# Fitting a minibinder to methionine–tRNA ligase

The target is a methionine–tRNA ligase sequence, possibly a single domain, from a bioreactor metagenome. The binder is a helical miniprotein of 70 residues.

Target: MAGELTAIGSVQSEFGSAAAYRVGAPTPLFARIDTEKKLAEIAAENPMPSEKAEAENVAVIAQIGIEDFAKVELRVSRVTDCEPIKKAKKLLKLTLDDGSGTPRTVCSGIAQWYTPDDLKGRSIVLVANLKPAVLCGVESQGMILAADDGGNVRVIFVDGVAPGSRVR

Starting binder: SSYRRRARVNRRFQQKLRERGLPTLGADIVVVIVSRYFGLSEADVDEIFMDLESEAEIDQFARDQANALQ

Backbone model:
């Protein structure tokens, strides 16, 4: 009967790490910065050999309240033009119809997986209320959503939906 | 090395945050912020850092990224 108690203790350690994957709101891409911070905190508090536990940890997804997610504006946008950026070969410059009547420019690091022709006419998910940022002299007025599929980036498309439509 | 350039860019970025009264952030945070905003790998961002050849270029880069957080 003693062996059952030992097995329970070992399993409990592993389950504690697995439970951290349950989050209520954000996409994994939005939580990555918080995850890196959380992993550092877990490593500092782990009574087991910390360095091996850190190497074996899966990403821990920190929780946020729904009010934090509500601050993010996600909108459907259509790619009306797309071109490479000479100074930044891994970026594509997208011109978007975001439903506002004013073209929006967004730069995204998807050039390894997509050509301009792959994107023109497609509809994507825009994070519409990010403050603009500049990289390599090029301004981006937001970001688009994509998944990291084992190191391969896959843009999230929502074709056939009107530009400016809310994503929730 | 890319580690030393990353650290230098991050120090300048943290200086820009202090000048603006924003919280200073952990080491390597500028790489993560740029990687997330522009959808680039951290290695891709390191390549961009290696192309910043002067202190003026590093300073402008740091200002641009800090402005995005204001």
């Amino acid at each position: 009967m003693a062996g059952e108690l030992t097995a329970i203790g070992s399993v409990q350690s592993e389950f504690g790490s697995a439970a951290a994957y349950r989050v209520g709101a954000p996409t994994p891409l939005f939580a990555r910065i918080d995850t890196e911070k959380k992993l550092a905190e877990i490593a500092a508090e782990n009574p087991m050999p910390s360095e091996k536990a850190e190497a074996e940890n899966v990403a821990v997804i920190a929780q946020i309240g729904i009010e934090d997610f509500a601050k993010v504006e996600l909108r459907v946008s259509r790619v009306t033009d797309c071109e490479p950026i000479k100074k930044a070969k891994k970026l594509l410059k997208l011109t978007l119809d975001d439903g506002s009547g004013t073209p929006r420019t967004v730069c995204s690091g998807i050039a390894q997986w997509y050509t301009p022709d792959d994107l023109k006419g497609r509809s994507i998910v825009l994070v519409a209320n990010l403050k603009p940022a500049v990289l390599c002299g090029v301004e981006s007025q937001g970001m688009i959503l994509a998944a990291d599929d084992g190191g391969n980036v896959r843009v999230i498309f929502v074709d056939g939906v009107a530009p400016g439509s809310r994503v929730r | 090395s890319s580690y030393r350039r990353r650290a230098r860019v991050n120090r300048r970025f943290q200086q820009k945050l202090r000048e603006r009264g924003l919280p200073t952030l952990g080491a390597d945070i500028v790489v993560v912020i740029v990687s997330r905003y522009f959808g680039l790998s951290e290695a891709d961002v390191d390549e961009i850092f290696m192309d910043l050849e002067s202190e003026a270029e590093i300073d402008q880069f740091a200002r641009d990224q800090a402005n995005a957080l204001q």

The binder's helix 2 sets Tyr37 and Phe38 against the target's Leu130–Leu135 stretch and nearby Ser140. Binder Leu40 and Asp44 meet target Lys90, while helix 4 runs alongside target Ala133, Val134 and Leu135.

All structures and outcomes here are computed: a prediction, not an assay, settles each comparison. Every round makes substitutions in the best binder so far, called the parent.

## Helices 3 and 4

Problem: Round 1 changes Arg63 to Glu and Asn67 to Asp, both in helix 4 and without steady target contacts. Does the variant retain less predicted affinity than the parent?

Solution: No, about the same, so the parent stays. The pose shifts, but neither acid finds a partner.

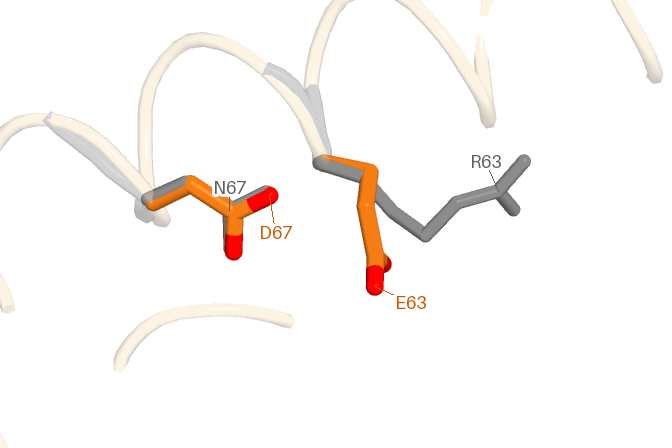
Arg63 to Glu and Asn67 to Asp, with old side chains gray and new ones orange; target residues, blue in these close-ups, are too distant to appear. Each close-up shows one of several predicted models, with close polar atoms joined by dashes; only those that persist from model to model count as bonds in the text.

Problem: Round 2 changes Asp44 to Gln and Ala68 to Asn. Asp44 forms a salt bridge with target Lys90, and Ala68 touches target Ala133. Would the modelled complex be more or less stable?

Solution: About equally stable, and the parent stays. Asn68 gains a hydrogen bond to target Val134's backbone, perhaps offsetting the lost salt bridge and lost packing by binder Ile48 and Asp64.

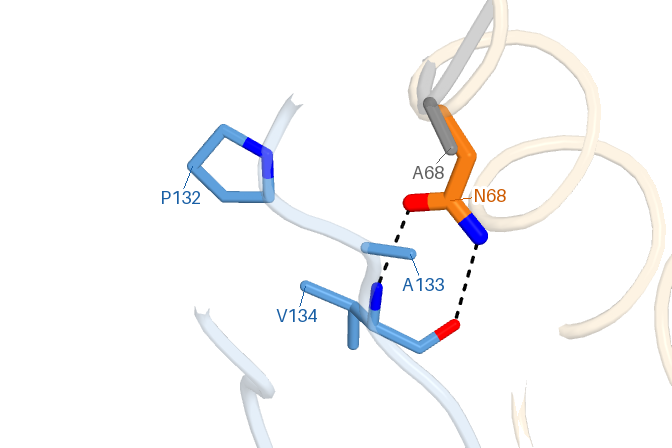
Ala68 to Asn beside target Pro132, Ala133 and Val134.

## Helix 2 and its neighbours

Problem: Round 3 changes Arg4 to Ala, Tyr37 to Phe, Phe38 to Val and Ala68 to Val. Arg4 makes no steady contact, Tyr37 hydrogen-bonds to the backbone of target Lys131, Ser140 and Gly142, Phe38 nestles between target Cys107 and Leu135, and Ala68 touches target Ala133. Is this tolerated without predicted loss of affinity?

Solution: No, the predicted loss is large. Lacking a hydroxyl, Phe37 forfeits those hydrogen bonds, while the smaller Val38 no longer reaches target Cys107, Ala133 or Ser140. Both probably contribute.

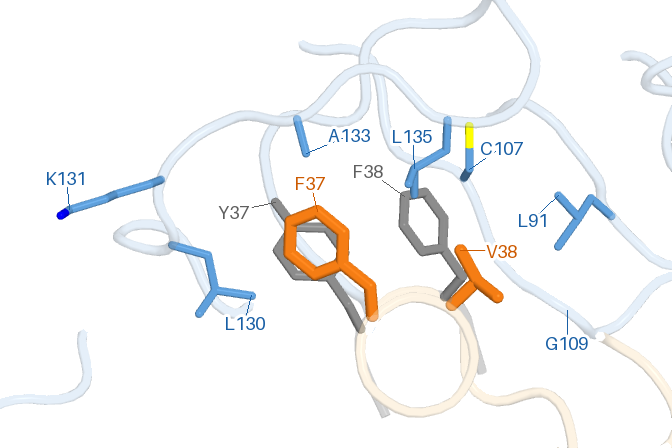
Tyr37 to Phe and Phe38 to Val near target Cys107, Lys131, Ala133 and Leu135.

Problem: Round 4 changes Gln15 to Ala, away from the interface, and Tyr37 to Arg, at that same backbone-binding position. How does predicted binding compare with the parent's?

Solution: It is tighter, and this variant becomes the parent. Arg37 keeps tyrosine's hydrogen-bond partners and its packing on target Leu130, Ala133 and Gly142. Its guanidinium may suit backbone carbonyls better, though Ala15 could also contribute.

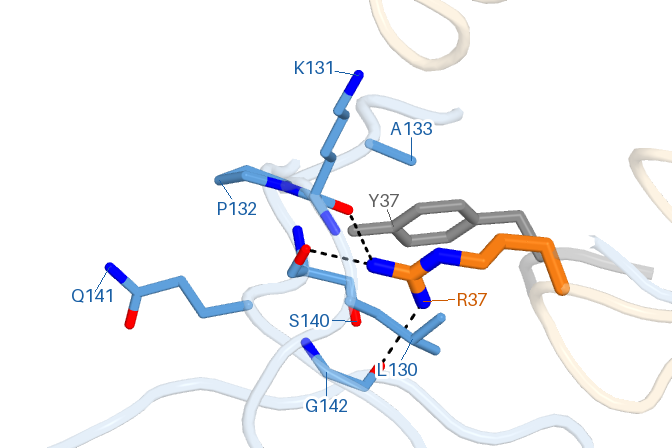
Tyr37 to Arg among target Leu130, Lys131, Ala133, Ser140 and Gly142.

Problem: Round 5 changes Val34 to Arg, Asp44 to Ser and Asp64 to Ser. The old residues touch target Leu135, Lys90 and Val134, respectively. Does the variant retain less predicted affinity?

Solution: Yes, far less, and the model cannot place it reliably. A long, charged side chain against hydrophobic Leu135 is a plausible but unproven cause.

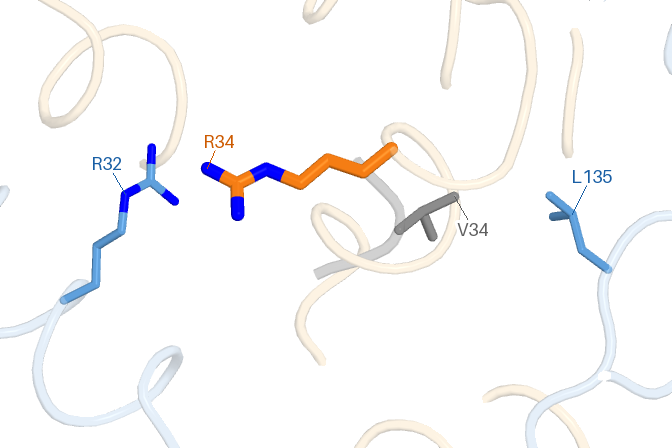
Val34 to Arg, laid onto the parent's pose, near target Arg32 and Leu135.

Problem: Round 6 changes Ile29 to Phe, Arg36 to Trp, Asp44 to Glu and Gln70 to His. Ile29 touches target Ile33, Arg36 grazes target Met143, Asp44 pairs with target Lys90, and Gln70's backbone bonds to target Lys131. Would the modelled complex be more or less stable?

Solution: Less stable. Trp36 reaches target Ile8, Gln12 and Glu14, and Glu44 keeps the salt bridge, but Phe29 loses contact and His70 only packs against Lys131. The new contacts apparently fail to compensate.

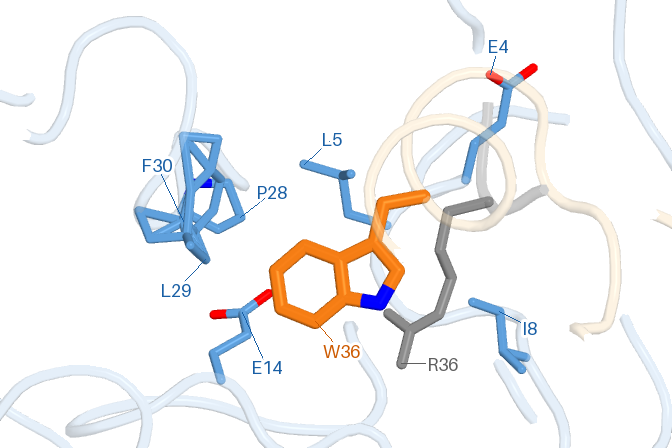
Arg36 to Trp near target Ile8, Glu14 and Pro28.

Problem: Round 7 changes Leu22 to Val, in a loop with no steady contact, and Arg37 to Glu, where arginine bonds to the target's backbone. Is this tolerated without predicted loss of affinity?

Solution: No, predicted affinity falls sharply. Val22 picks up target Thr35 and Glu36, but the binder's Glu37 only brushes target Ala133 and Met143. A carboxylate cannot donate hydrogen bonds to carbonyls, which likely explains the drop.

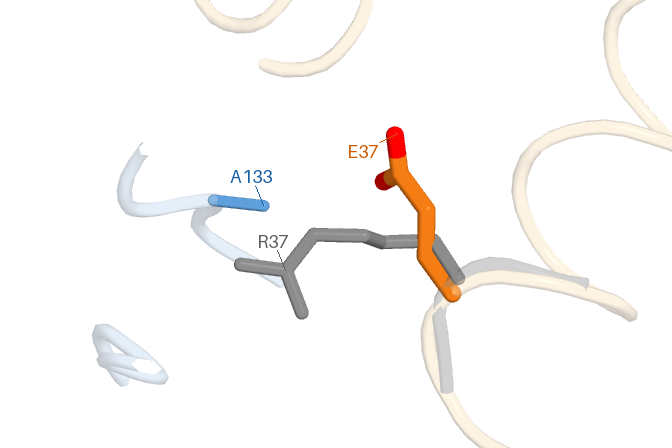
Arg37 to Glu beside target Ala133.

## The flanks of the interface

Problem: Round 8 changes Asp64 to Ser and Gln65 to Ser. Asp64 rests on target Val134, and Gln65 bonds to its backbone. How does predicted binding compare?

Solution: It is weaker. Ser64 takes over bonding to Val134, but Ser65 loses contact and binder Ala68 leaves target Ala133. The shorter side chains may seat helix 4 less well.

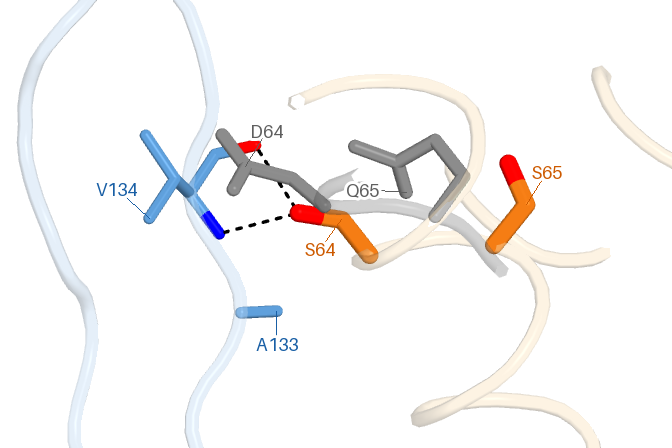
Asp64 to Ser and Gln65 to Ser beside target Ala133 and Val134.

Problem: Round 9 changes Ile29 to Leu, Arg36 to Gln and Asp44 to Glu, whose current partners are target Ile33, Met143 (faintly) and Lys90. Does the variant retain less predicted affinity?

Solution: No, about the same, so the parent stays. Leu29 loses contact, Gln36 remains marginal and Glu44 preserves the salt bridge, suggesting some latitude at these positions.

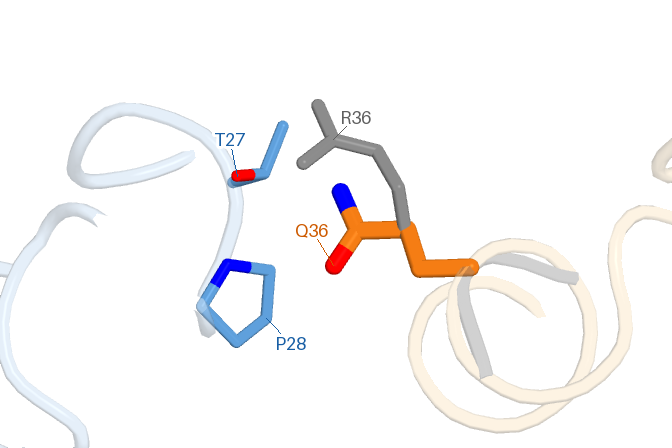
Arg36 to Gln near target Thr27 and Pro28.

Problem: Round 10 changes Asp28 to Asn, Ile29 to Glu and Phe49 to Leu. Only Ile29 has a steady partner, target Ile33. Would the modelled complex be more or less stable?

Solution: More stable, making this the new parent. None of the new residues steadily touches the target. The pose shifts and binder Phe38 gains target Leu91, but contacts alone hardly explain the improvement.

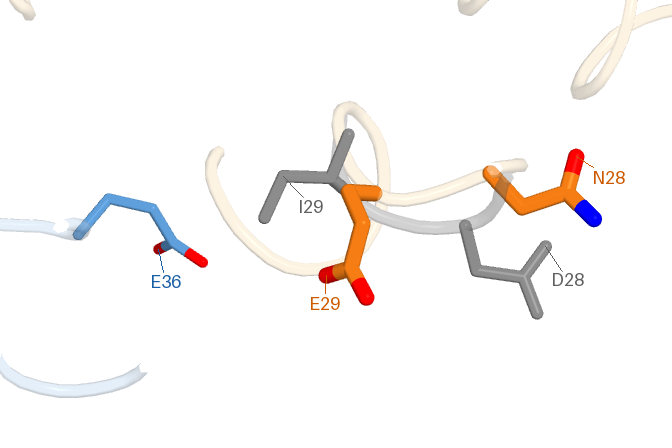
Ile29 to Glu and Asp28 to Asn near target Glu36.

## Around the target's Leu130–Leu135 stretch

Problem: Round 11 changes Arg37 to Tyr, Phe61 to Trp and Gln65 to Met. Arg37 bonds to the target's backbone, Phe61 lies on target Leu135, and Gln65 bonds to target Val134. Is this tolerated without predicted loss of affinity?

Solution: No, the predicted loss is large. Tyr37 keeps the hydrogen bonds, but Trp61 and Met65 only skim their partners. A loosened helix 4 may add to any cost of undoing round 4's arginine.

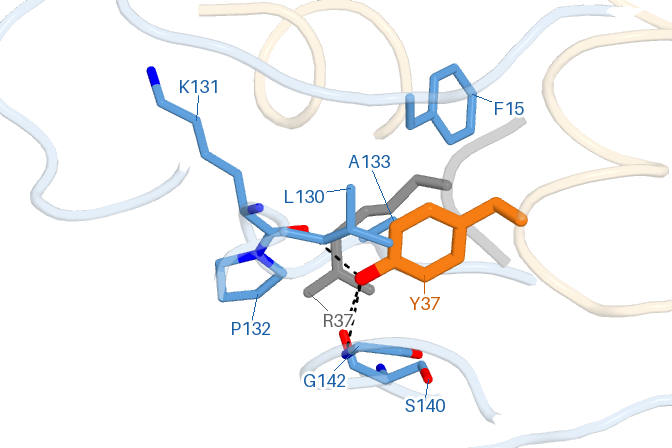
Arg37 to Tyr among target Leu130, Lys131, Ser140 and Gly142.

Problem: Round 12 changes Arg36 to Gln and Phe38 to Asn. Arg36 grazes target Met143, while Phe38 contacts target Leu91, Cys107, Ala133, Leu135 and Ser140. How does predicted binding compare?

Solution: It is far weaker. Asn38 keeps the backbone bond to target Gly109 but packs only against Leu135, and binder Arg37 loses its bond to target Gly142. Since Gln36 was tolerated in round 9, a small polar residue in this mostly hydrophobic pocket is the likely culprit.

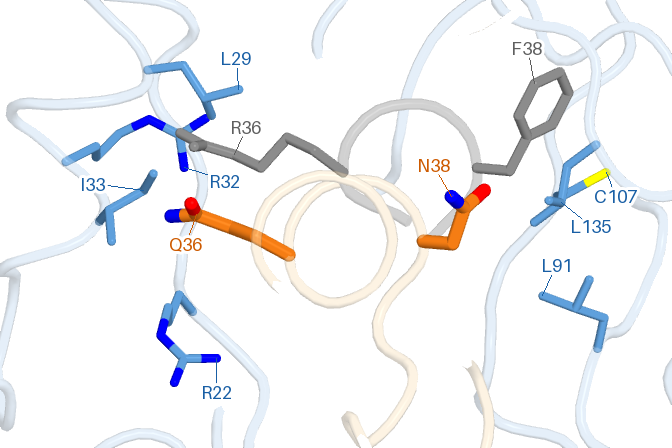
Phe38 to Asn and Arg36 to Gln near target Arg32, Leu91, Cys107 and Leu135.

Problem: Round 13 changes Arg36 to Gln, Arg37 to His, Phe38 to Tyr and Ala68 to Ser. The old residues respectively graze target Met143, bond to the target's backbone, fill the pocket and touch target Ala133. Does the variant retain less predicted affinity?

Solution: Yes, far less. Tyr38 keeps most of the packing and bonds to Ala133's backbone, but His37 loses arginine's hydrogen bonds, probably for lack of reach. Tyrosine's own effect remains unresolved.

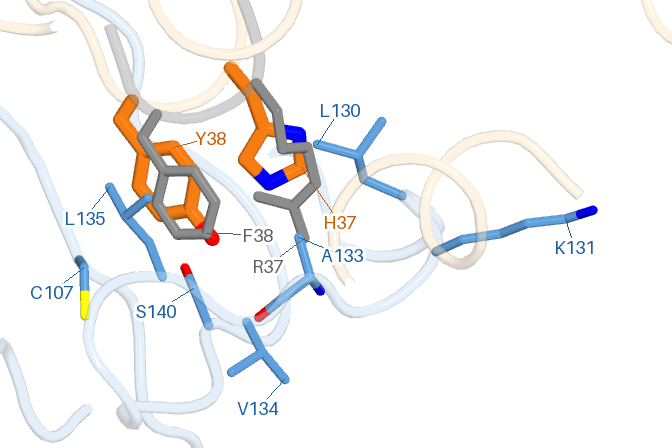
Phe38 to Tyr and Arg37 to His among target Cys107, Leu130, Ala133 and Leu135.

## The outer surface

Problem: Round 14 changes Arg5 to Met, Ala7 to Glu, Val30 to Met and Arg63 to Glu. None steadily contacts the target. Would the modelled complex be more or less stable?

Solution: More stable, and the variant becomes the parent. The new residues also stay clear, but binder Glu47 gains a salt bridge to target Lys90, while binder Phe38 loses target Leu91 and Cys107. A more negative binder may suit this lysine-bearing site, though no single substitution can be credited.

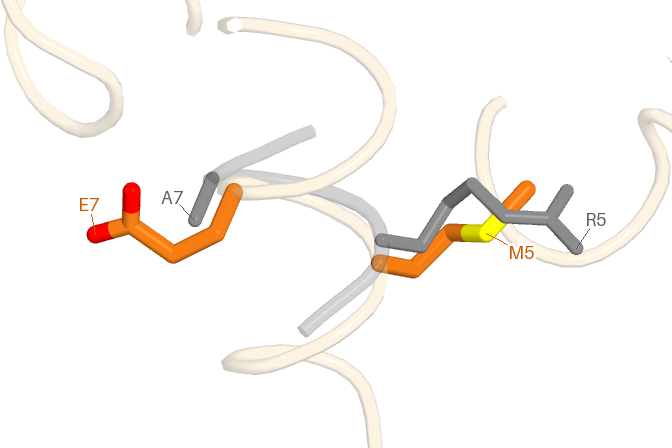
Arg5 to Met and Ala7 to Glu, with no target residue close enough to draw.

## The pocket and the Lys90 loop

Problem: Round 15 changes Arg37 to Ser, Phe38 to Thr, Leu40 to Val and Ile48 to Val. Arg37 and Phe38 hold the target's backbone and pocket, Leu40 touches target Lys90, Leu91 and Gly109, and Ile48 touches target Leu135 and Cys136. Is this tolerated without predicted loss of affinity?

Solution: No, predicted affinity collapses, and no reliable pose emerges. Every side chain shrinks, probably leaving too little to grip with.

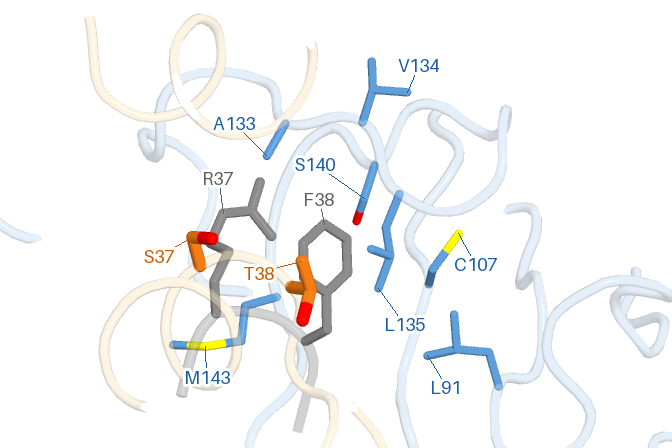
Phe38 to Thr and Arg37 to Ser, laid onto the parent's pose, near target Cys107, Ala133 and Leu135.

Problem: Round 16 changes Leu40 to Arg, Asp44 to Glu, Asp64 to Asn and Gln70 to Asn. Leu40 and Asp44 meet target Lys90, Asp64 touches target Val134, and Gln70 bonds to target Lys131. How does predicted binding compare?

Solution: It is far weaker, with the binder's placement uncertain. Glu44 was tolerated in round 9, so suspicion falls mainly on Arg40, which puts positive charge beside Lys90.

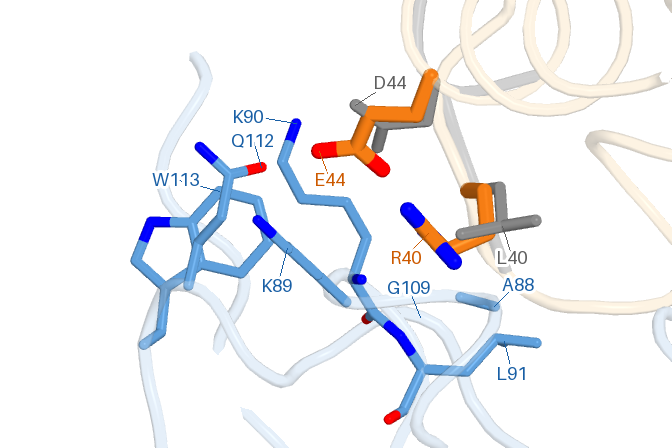
Leu40 to Arg and Asp44 to Glu, laid onto the parent's pose, near target Lys89, Lys90 and Leu91.

Problem: Round 17 changes Arg37 to Ile, Phe38 to Leu, Ile48 to Ala and Asp64 to Gly. These positions hold the target's backbone, its pocket, its Leu135 and Cys136, and its Val134, respectively. Does the variant retain less predicted affinity?

Solution: Yes, far less. Ile37 makes no hydrogen bonds, Leu38 misses target Ala133 and Ser140, Ala48 loses contact and Gly64 barely reaches Val134. Hydrophobicity alone seems unable to replace reach and shape.

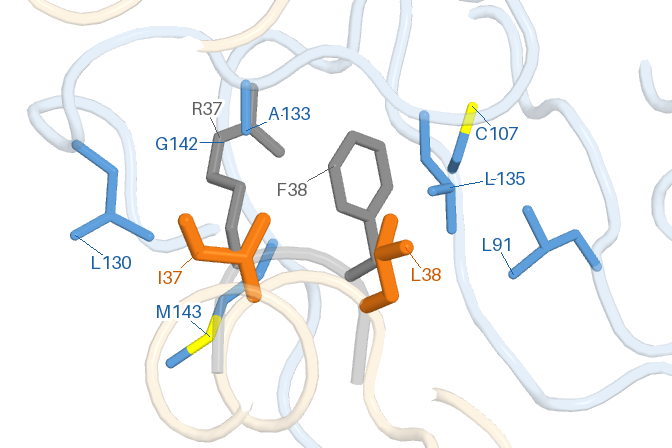
Phe38 to Leu and Arg37 to Ile near target Leu91, Cys107, Ala133 and Leu135.

## What this target wants

The best design comes from round 14 and also carries the substitutions of rounds 4 and 10. It has a confidently modelled interface and is predicted to bind far better than the starting binder.

Final binder: SSYRMRERVNRRFQAKLRERGLPTLGANEMVVIVSRRFGLSEADVDEILMDLESEAEIDQFAEDQANALQ

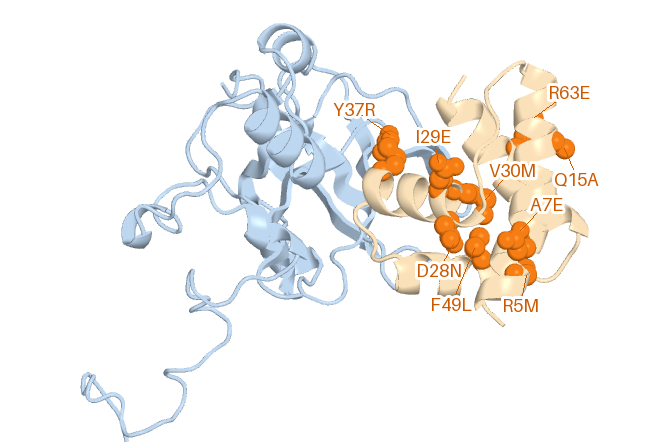
The final complex, with the target pale blue, the binder pale orange and side chains that differ from the start as orange spheres.

The predictions favor a long hydrogen-bond donor at binder position 37, reaching the backbone of target Lys131, Ser140 and Gly142. Arginine appears best, and tyrosine makes the same bonds. Position 38 suits phenylalanine, with its ring against target Ala133, Leu135 and Ser140 and its backbone bonded to target Gly109.

Around that pair, they favor hydrophobic binder residues at 34, 48 and 61 covering target Leu135, leucine at 40, and glutamine at 65 bonding to target Val134. Acids at 44 and 47 complement target Lys90, although the salt bridge from 44 appears negotiable.

The predictions discourage short, acidic or purely hydrophobic residues at binder position 37, smaller ones at 38, and arginine at 34 or 40. Each warning is an inference, since these substitutions always came with others.